# Mutating a minibinder against a DUF6318 domain-containing protein

The target is a DUF6318 domain-containing protein from Geodermatophilaceae.

Target sequence: MTRRWSLRLLACLGAGALVLTGCSEKQEASDALPSSSSAAPTEDELPPLGPEDMPMPEEARTQDAAGAEAFVRYYIDLINRTSTVMDAKPLRDLSDGCRDCDRIATNTEADGAAGHSYRGGEIEIASFPAPLLKESTASIALRINQAPLSVVDAAGQSIDGGSDAYTDLPAGIGLAWDASRSTWLMTDFTVG

Starting binder: SIDELIAELKKLLKEKQGIDFSDVTNEQFEIWLDFFIRRFAKKGMSPDDDMREMAEFLKRFLGV

Predicted complex (target, then binder):
Amino acid sequence: MTRRWSLRLLACLGAGALVLTGCSEKQEASDALPSSSSAAPTEDELPPLGPEDMPMPEEARTQDAAGAEAFVRYYIDLINRTSTVMDAKPLRDLSDGCRDCDRIATNTEADGAAGHSYRGGEIEIASFPAPLLKESTASIALRINQAPLSVVDAAGQSIDGGSDAYTDLPAGIGLAWDASRSTWLMTDFTVG
Amino acid sequence: SIDELIAELKKLLKEKQGIDFSDVTNEQFEIWLDFFIRRFAKKGMSPDDDMREMAEFLKRFLGV
């Protein structure tokens, strides 16, 4: 039971999404300000990150403990968004070598391609101790809750792959700072 | 007394494994222990083997 737990959480992406992908058609506009107007960007002038409907907050763009916390909260919001819109690209874009992040993204893409959607499954943070910060990395142990998840096929029928609710689960997160984009990246996300 | 138990465990890990967890808050340490217990702790290991595996786990995930 417990040894398949991380796979269950991967399948537990969902938030009552009736939306098949397309909500966040990628914003090519992401490149719309090519501009390299580059002079010496400050955080107020950094190129935006994240999808247009949920851009990364400036608080996450600092290389310190507060920025690490803001980034983790934002990434969890992105996971919840992914379940709603079935678009996992932001999870991949904001991770580096994070096997479980990639697995969430791959499973979401496969379910989306099959016409499946998710109901429930929203992850919320139950507690968030201060990150352990090193020069260019951060480690966070936190606790999460997750609402019950159902996977729904194109005909609206509940199918296998859902899960019961989880309460007060410990989770371990690793982050690395990407100086080129002035952002953290998820390098590890494991739920115990 | 949870804080006292964590302090004793951090002390023991430092003495037995040479690993200093003083920069890790007790709240972080407790969450990682719970993670270790749920995911990796095995039945019937000797106390010294459990201590060593716990230390390696905490070192890896806390970056100490």

All structures and outcomes here are computed, not measured in a laboratory.

## Round 1: Arg39Gln

I can only afford variants predicted to bind better. Does the binder mutation Arg39Gln qualify?

Result: It doesn't; predicted binding is flat. The starting binder cannot be placed reliably on the target, and Gln39, in its second helix, only grazes target Val191 and Gly192. The start remains the working design.

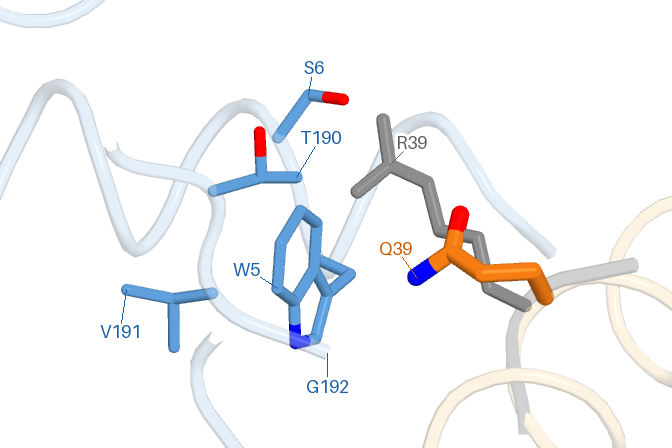
Arg39Gln, with the old side chain in gray, the new one in orange, and target residues including Thr190, Val191 and Gly192 in blue. In every panel, a dashed line is a polar contact in that particular model; the text counts only contacts that most of the models share.

## Round 2: Ile31Tyr

What does Ile31Tyr do to predicted binding?

Result: It weakens it. Neither version settles into a reliable position on the target, so contacts cannot explain why the larger ring fares worse in helix 2. Ile31 stays.

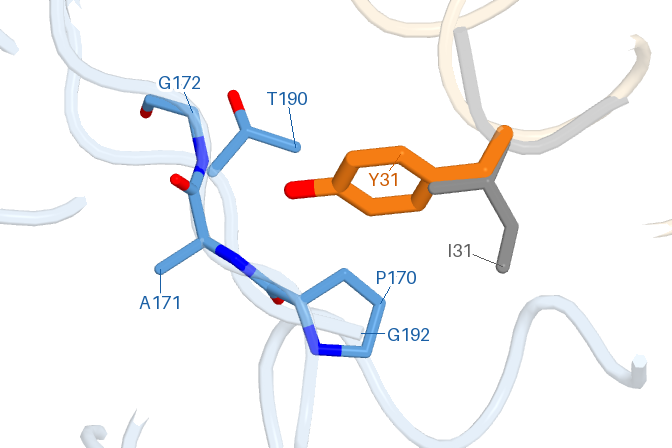
Ile31Tyr, with the old binder overlaid on the new pose, near target Pro170, Ala171 and Thr190.

## Round 3: Phe35Leu

Does Phe35Leu raise predicted binding?

Result: It does, by a large margin. The binder now takes a well-defined position, with Leu35 in helix 2 resting against target Pro170, Ala171, Thr190 and Val191. This largely nonpolar patch probably lacks room for a rigid phenyl ring. The variant becomes the working design.

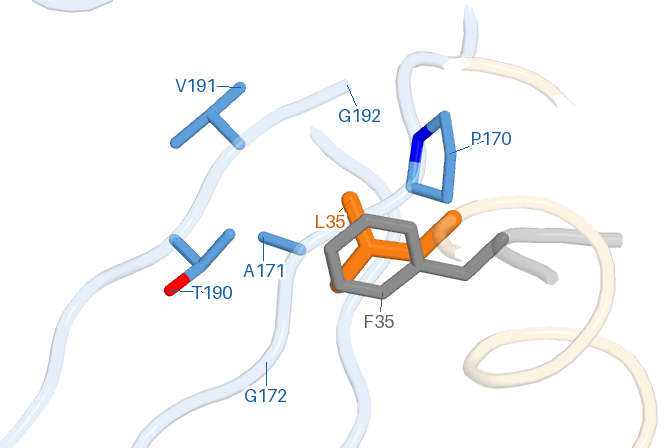
Phe35Leu beside target Pro170, Ala171, Thr190 and Val191.

## Round 4: Asp23Tyr, Ile31Leu and Arg39Leu

What's the verdict on Asp23Tyr, Ile31Leu and Arg39Leu together?

Result: Unfavorable, with much weaker predicted binding. In a binder loop, Tyr23 leans on target Lys134, which Asp23 only brushes. Leu31 keeps target Pro129 and Ala141 but loses Leu142, Arg143 and Pro170. Leu39 touches target Thr190 and Gly192 but cannot make arginine's hydrogen bond to the Val191 backbone.

Elsewhere, despite some new packing, binder Glu30 loses its salt bridge to target Arg143, and binder Trp32 its hydrogen bond to target Ile140. No single mutation can be blamed, and none is kept.

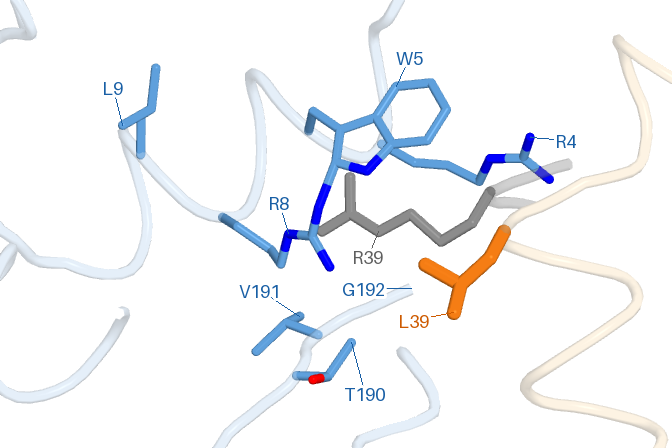
Arg39Leu near target Thr190, Val191 and Gly192.

## Round 5: Asp50Phe

If only predicted gains are worth paying for, does Asp50Phe qualify?

Result: It qualifies; predicted binding goes up. Neither side chain at this helix 3 position makes lasting contact with the target, but binder Phe40 now meets target Thr190, and binder Phe61 packs against target Ser139. The benefit may be indirect, through a shift in how the helices sit. Phe50 joins the working design.

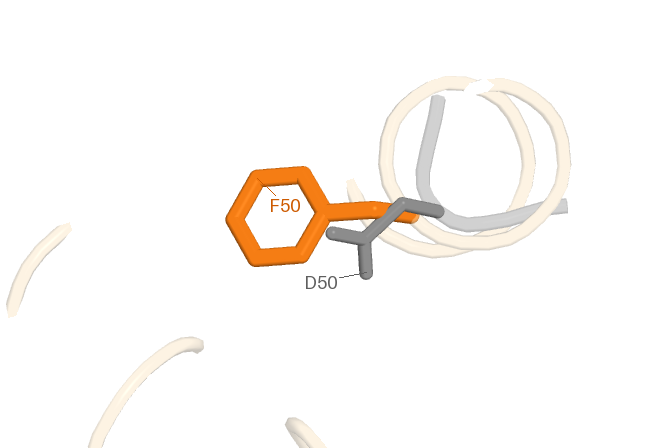
Asp50Phe, with no target residue close enough to draw.

## Round 6: Leu35Ala

How does Leu35Ala affect predicted binding?

Result: It strengthens it. Ala35 keeps only target Pro170 among leucine's partners, but salt bridges appear from binder Asp23 to target Lys134 and from binder Arg39 to target Asp100. Arg39 also nears the like-charged target Arg103.

The trend from phenylalanine through leucine to alanine suggests that a small side chain lets helix 2 seat better. Ala35 is carried forward.

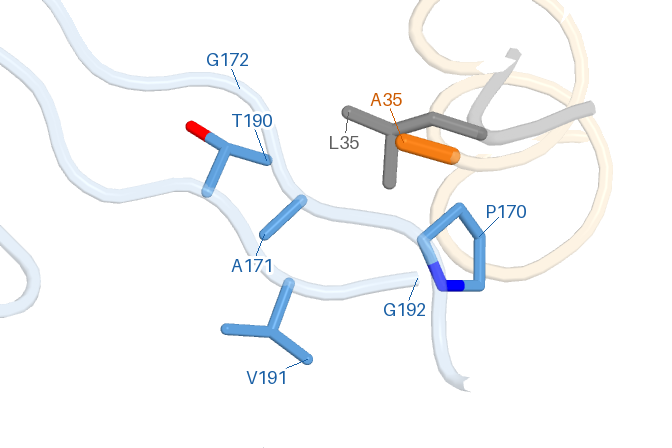
Leu35Ala beside target Pro170, Ala171, Thr190 and Val191.

## Round 7: Phe61Val

Is Phe61Val expected to raise binding?

Result: It isn't; predicted binding is flat. In helix 3, Phe61 lies against target Ser139, Gly172, Ile173 and Asp188. Valine keeps the Gly172 contact and the backbone hydrogen bond to Ser139. Binder Arg60 loses its hydrogen bond to target Thr190, while binder Ala35 gains target Ala171. The ring seems dispensable, but without a gain, Phe61 stays.

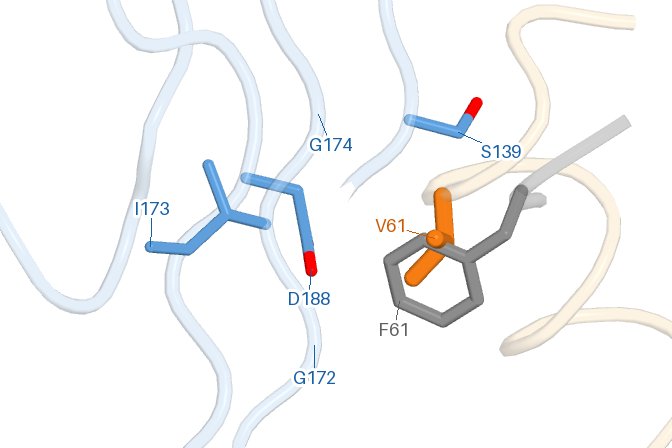
Phe61Val near target Ser139, Gly172, Ile173 and Asp188.

## Round 8: Ile31Leu

What's the verdict on Ile31Leu alone?

Result: Unfavorable, with weaker predicted binding. Both isomers touch target Pro129, Ala141, Leu142 and Arg143, but leucine misses Pro170. They are similarly hydrophobic, so isoleucine's branching close to the backbone probably fits this surface better. The working design keeps Ile31.

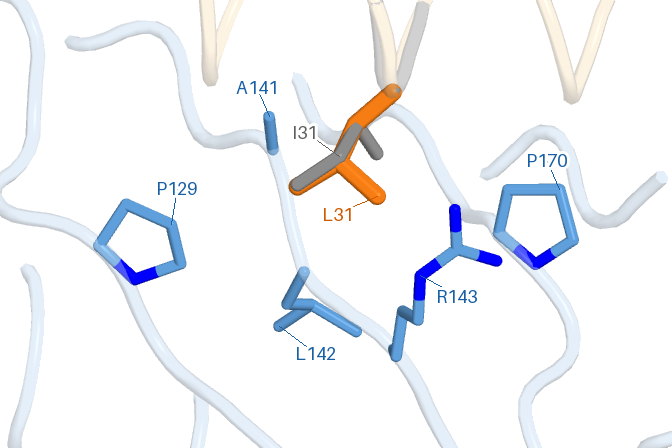
Ile31Leu, with the old binder overlaid on the new pose, among target Pro129, Ala141, Leu142, Arg143 and Pro170.

## Round 9: Glu30Asp

My budget covers only predicted improvements. Does Glu30Asp make the cut?

Result: It doesn't; computed binding is level. Aspartate is one carbon shorter, yet still forms the salt bridge from helix 2 to target Arg143, whose flexible side chain can presumably meet either acid. Glu30 stays.

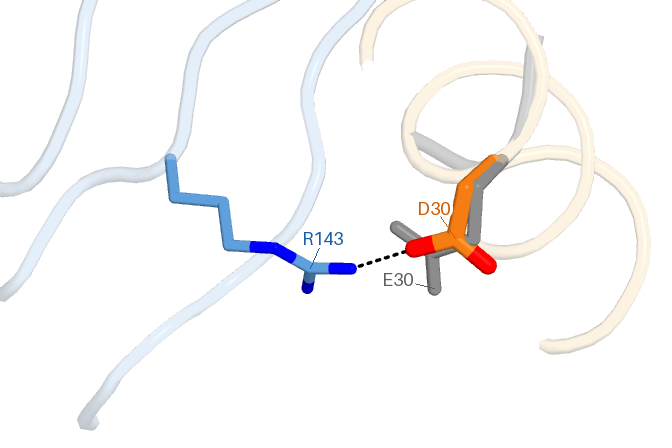
Glu30Asp beside target Arg143.

## Round 10: Phe61Tyr

What does Phe61Tyr do to modelled binding?

Result: It weakens it sharply. With just an added hydroxyl, the binder no longer has a dependable placement. Phenylalanine's site by target Gly172 and Ile173 may lack the room or a hydrogen-bond partner for that group, though no reliable new contacts confirm this. The mutation is dropped.

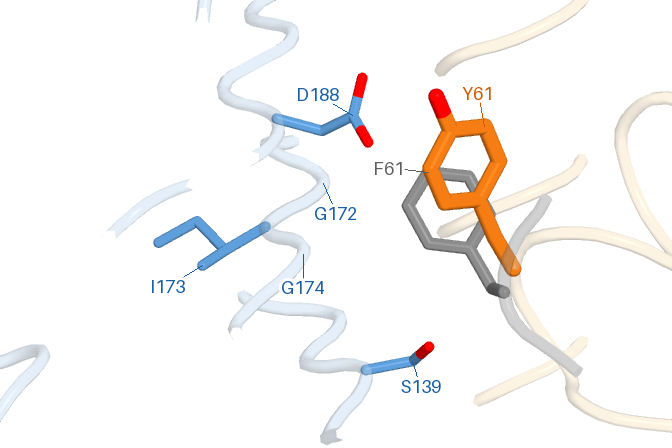
Phe61Tyr near target Ser139, Gly172, Ile173 and Asp188.

## Round 11: Phe61Trp

Does Phe61Trp raise predicted binding?

Result: It doesn't; it lowers it greatly. Trp61 keeps the backbone hydrogen bond to target Ser139 and the contact with Asp188, but leaves Gly172 and Ile173. Among other shifts, binder Asp23 loses its salt bridge and binder Gln28 parts from target Ala141. As with tyrosine, a side chain larger than phenylalanine appears to fit poorly. Phe61 stays.

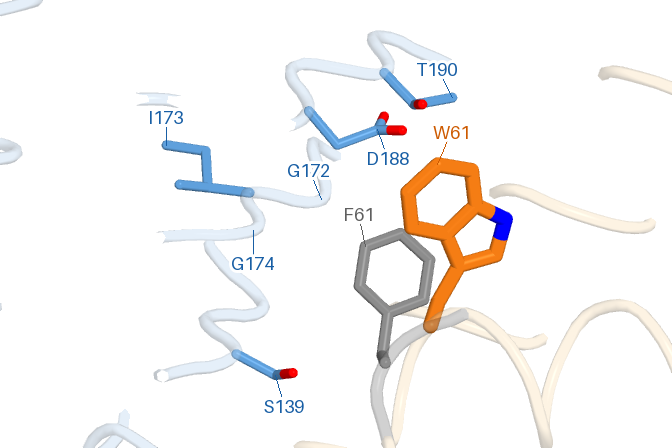
Phe61Trp near target Ser139, Gly172, Ile173 and Asp188.

## Round 12: Glu30Phe

What's the verdict on Glu30Phe?

Result: Indifferent, with no real change in predicted binding. The salt bridge to target Arg143 gives way to a glancing contact from the ring. That bridge apparently adds little, as is common for ion pairs exposed to water. The working design keeps Glu30.

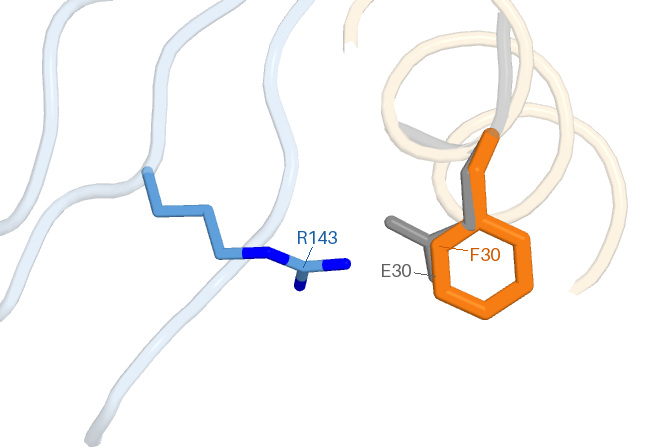
Glu30Phe beside target Arg143.

## Round 13: Phe21Thr, Met51Ile and Phe61Ile

I can fund only variants expected to bind better. Does Phe21Thr with Met51Ile and Phe61Ile qualify?

Result: It qualifies; predicted binding rises. Binder positions 21, in a loop, and 51, in helix 3, have no consistent target contact before or after. Ile61 no longer packs against target Ser139 but keeps its backbone hydrogen bond there, and still touches Gly172, Ile173 and Asp188. Binder Asp23 gains target Leu132, while binder Arg60 trades its hydrogen bond to target Thr190 for packing against Asp188.

The credit cannot be assigned to any one mutation, and all three enter the working design.

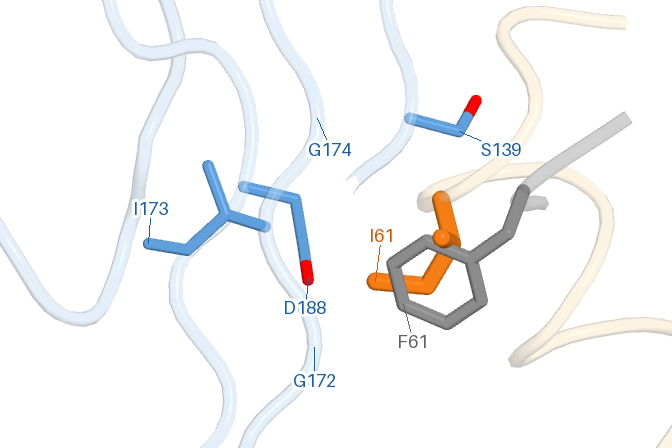
Phe61Ile near target Ser139, Gly172, Ile173 and Asp188.

## Round 14: Asp23Leu

What does Asp23Leu do to predicted binding?

Result: Nothing notable; it holds steady. Asp23 rests on target Leu132 and pairs with Lys134, whereas leucine only skims Leu132. This loop's salt bridge therefore seems to contribute little. Asp23 stays.

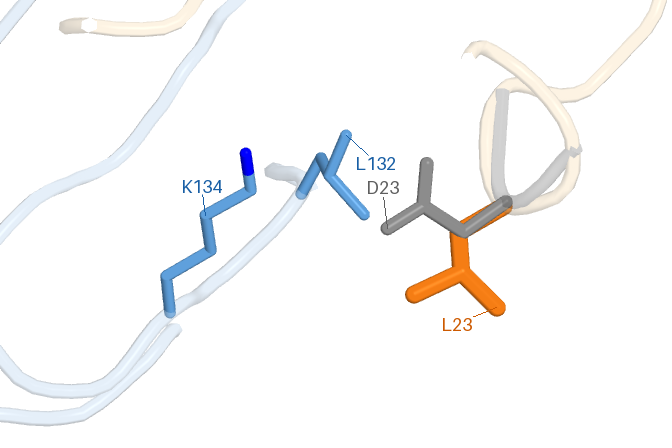
Asp23Leu near target Leu132 and Lys134.

## Round 15: Asp23Glu

Is Asp23Glu predicted to raise binding?

Result: It isn't; modelled binding is about the same. Glutamate preserves the charge but makes only faint contact with target Leu132 and Lys134, again suggesting a tolerant position. The working design is unchanged.

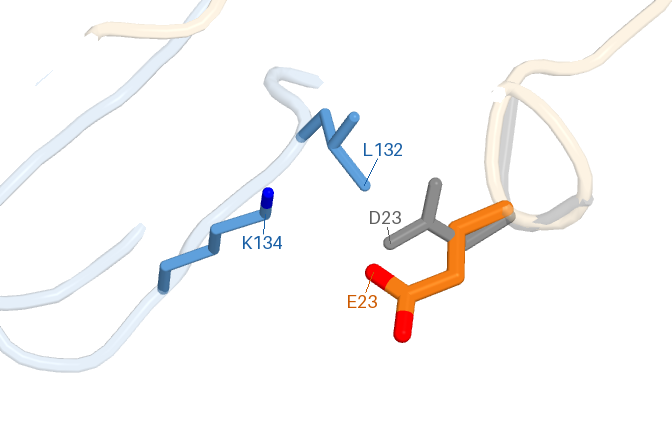
Asp23Glu near target Leu132 and Lys134.

## Round 16: Arg38Lys

What's the verdict on Arg38Lys?

Result: Indifferent, with predicted binding essentially unchanged. Both side chains reach from helix 2 to target Pro170 and Gly192. Lysine avoids arginine's close approach to the positive target Arg143, but any repulsion relieved seems minor. Arg38 stays.

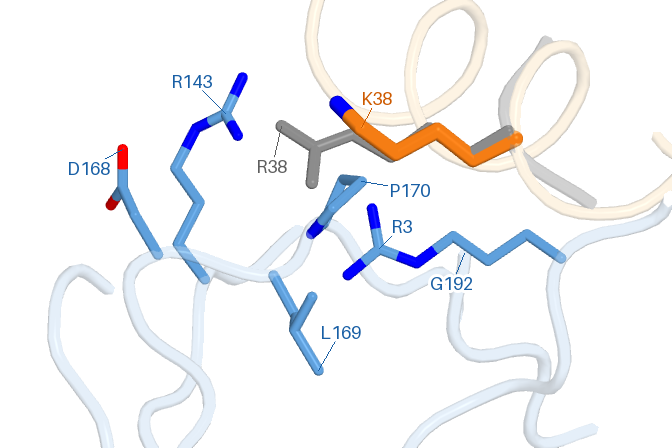
Arg38Lys near target Arg143, Pro170 and Gly192.

## Which design ranks best overall?

The working design from round 13 does, with far stronger predicted binding than the start. It carries Phe21Thr, Phe35Ala, Asp50Phe, Met51Ile and Phe61Ile.

Final binder: SIDELIAELKKLLKEKQGIDTSDVTNEQFEIWLDAFIRRFAKKGMSPDDFIREMAEFLKRILGV

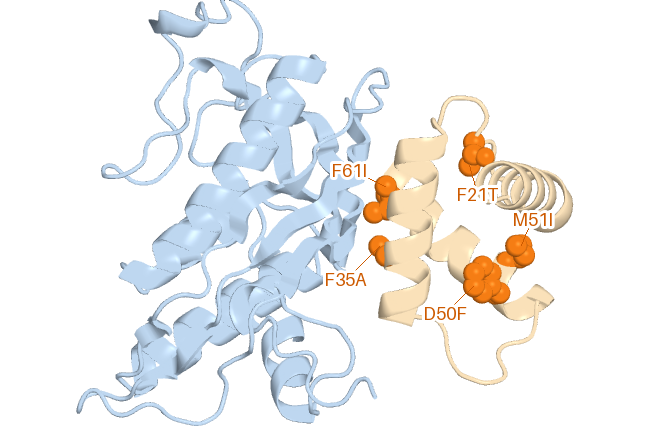
The final complex, with the target in pale blue, the binder in pale orange and side chains that differ from the start as orange spheres.

## What does this target want from a binder?

The predictions favor a helix laid closely against the target's strands and neighboring loops. Binder position 35 does best with a small alanine by target Pro170, and position 31 with isoleucine against target Pro129, Ala141, Arg143 and Pro170. Binder Gln28, Trp32 and Arg39 hydrogen-bond to the target backbone at Ala130, Ile140 and Val191 respectively, though no round isolates the worth of these bonds.

In helix 3, the predictions favor a nonpolar residue no larger than phenylalanine at binder position 61, facing target Gly172. They also prefer phenylalanine to aspartate at position 50, away from the interface. Binder positions 23, 30 and 38 tolerate the single mutations tried, even those that remove a salt bridge.

The choices to avoid, by these predictions, are bulk at binder position 35, leucine or tyrosine at 31, and tyrosine or tryptophan at 61.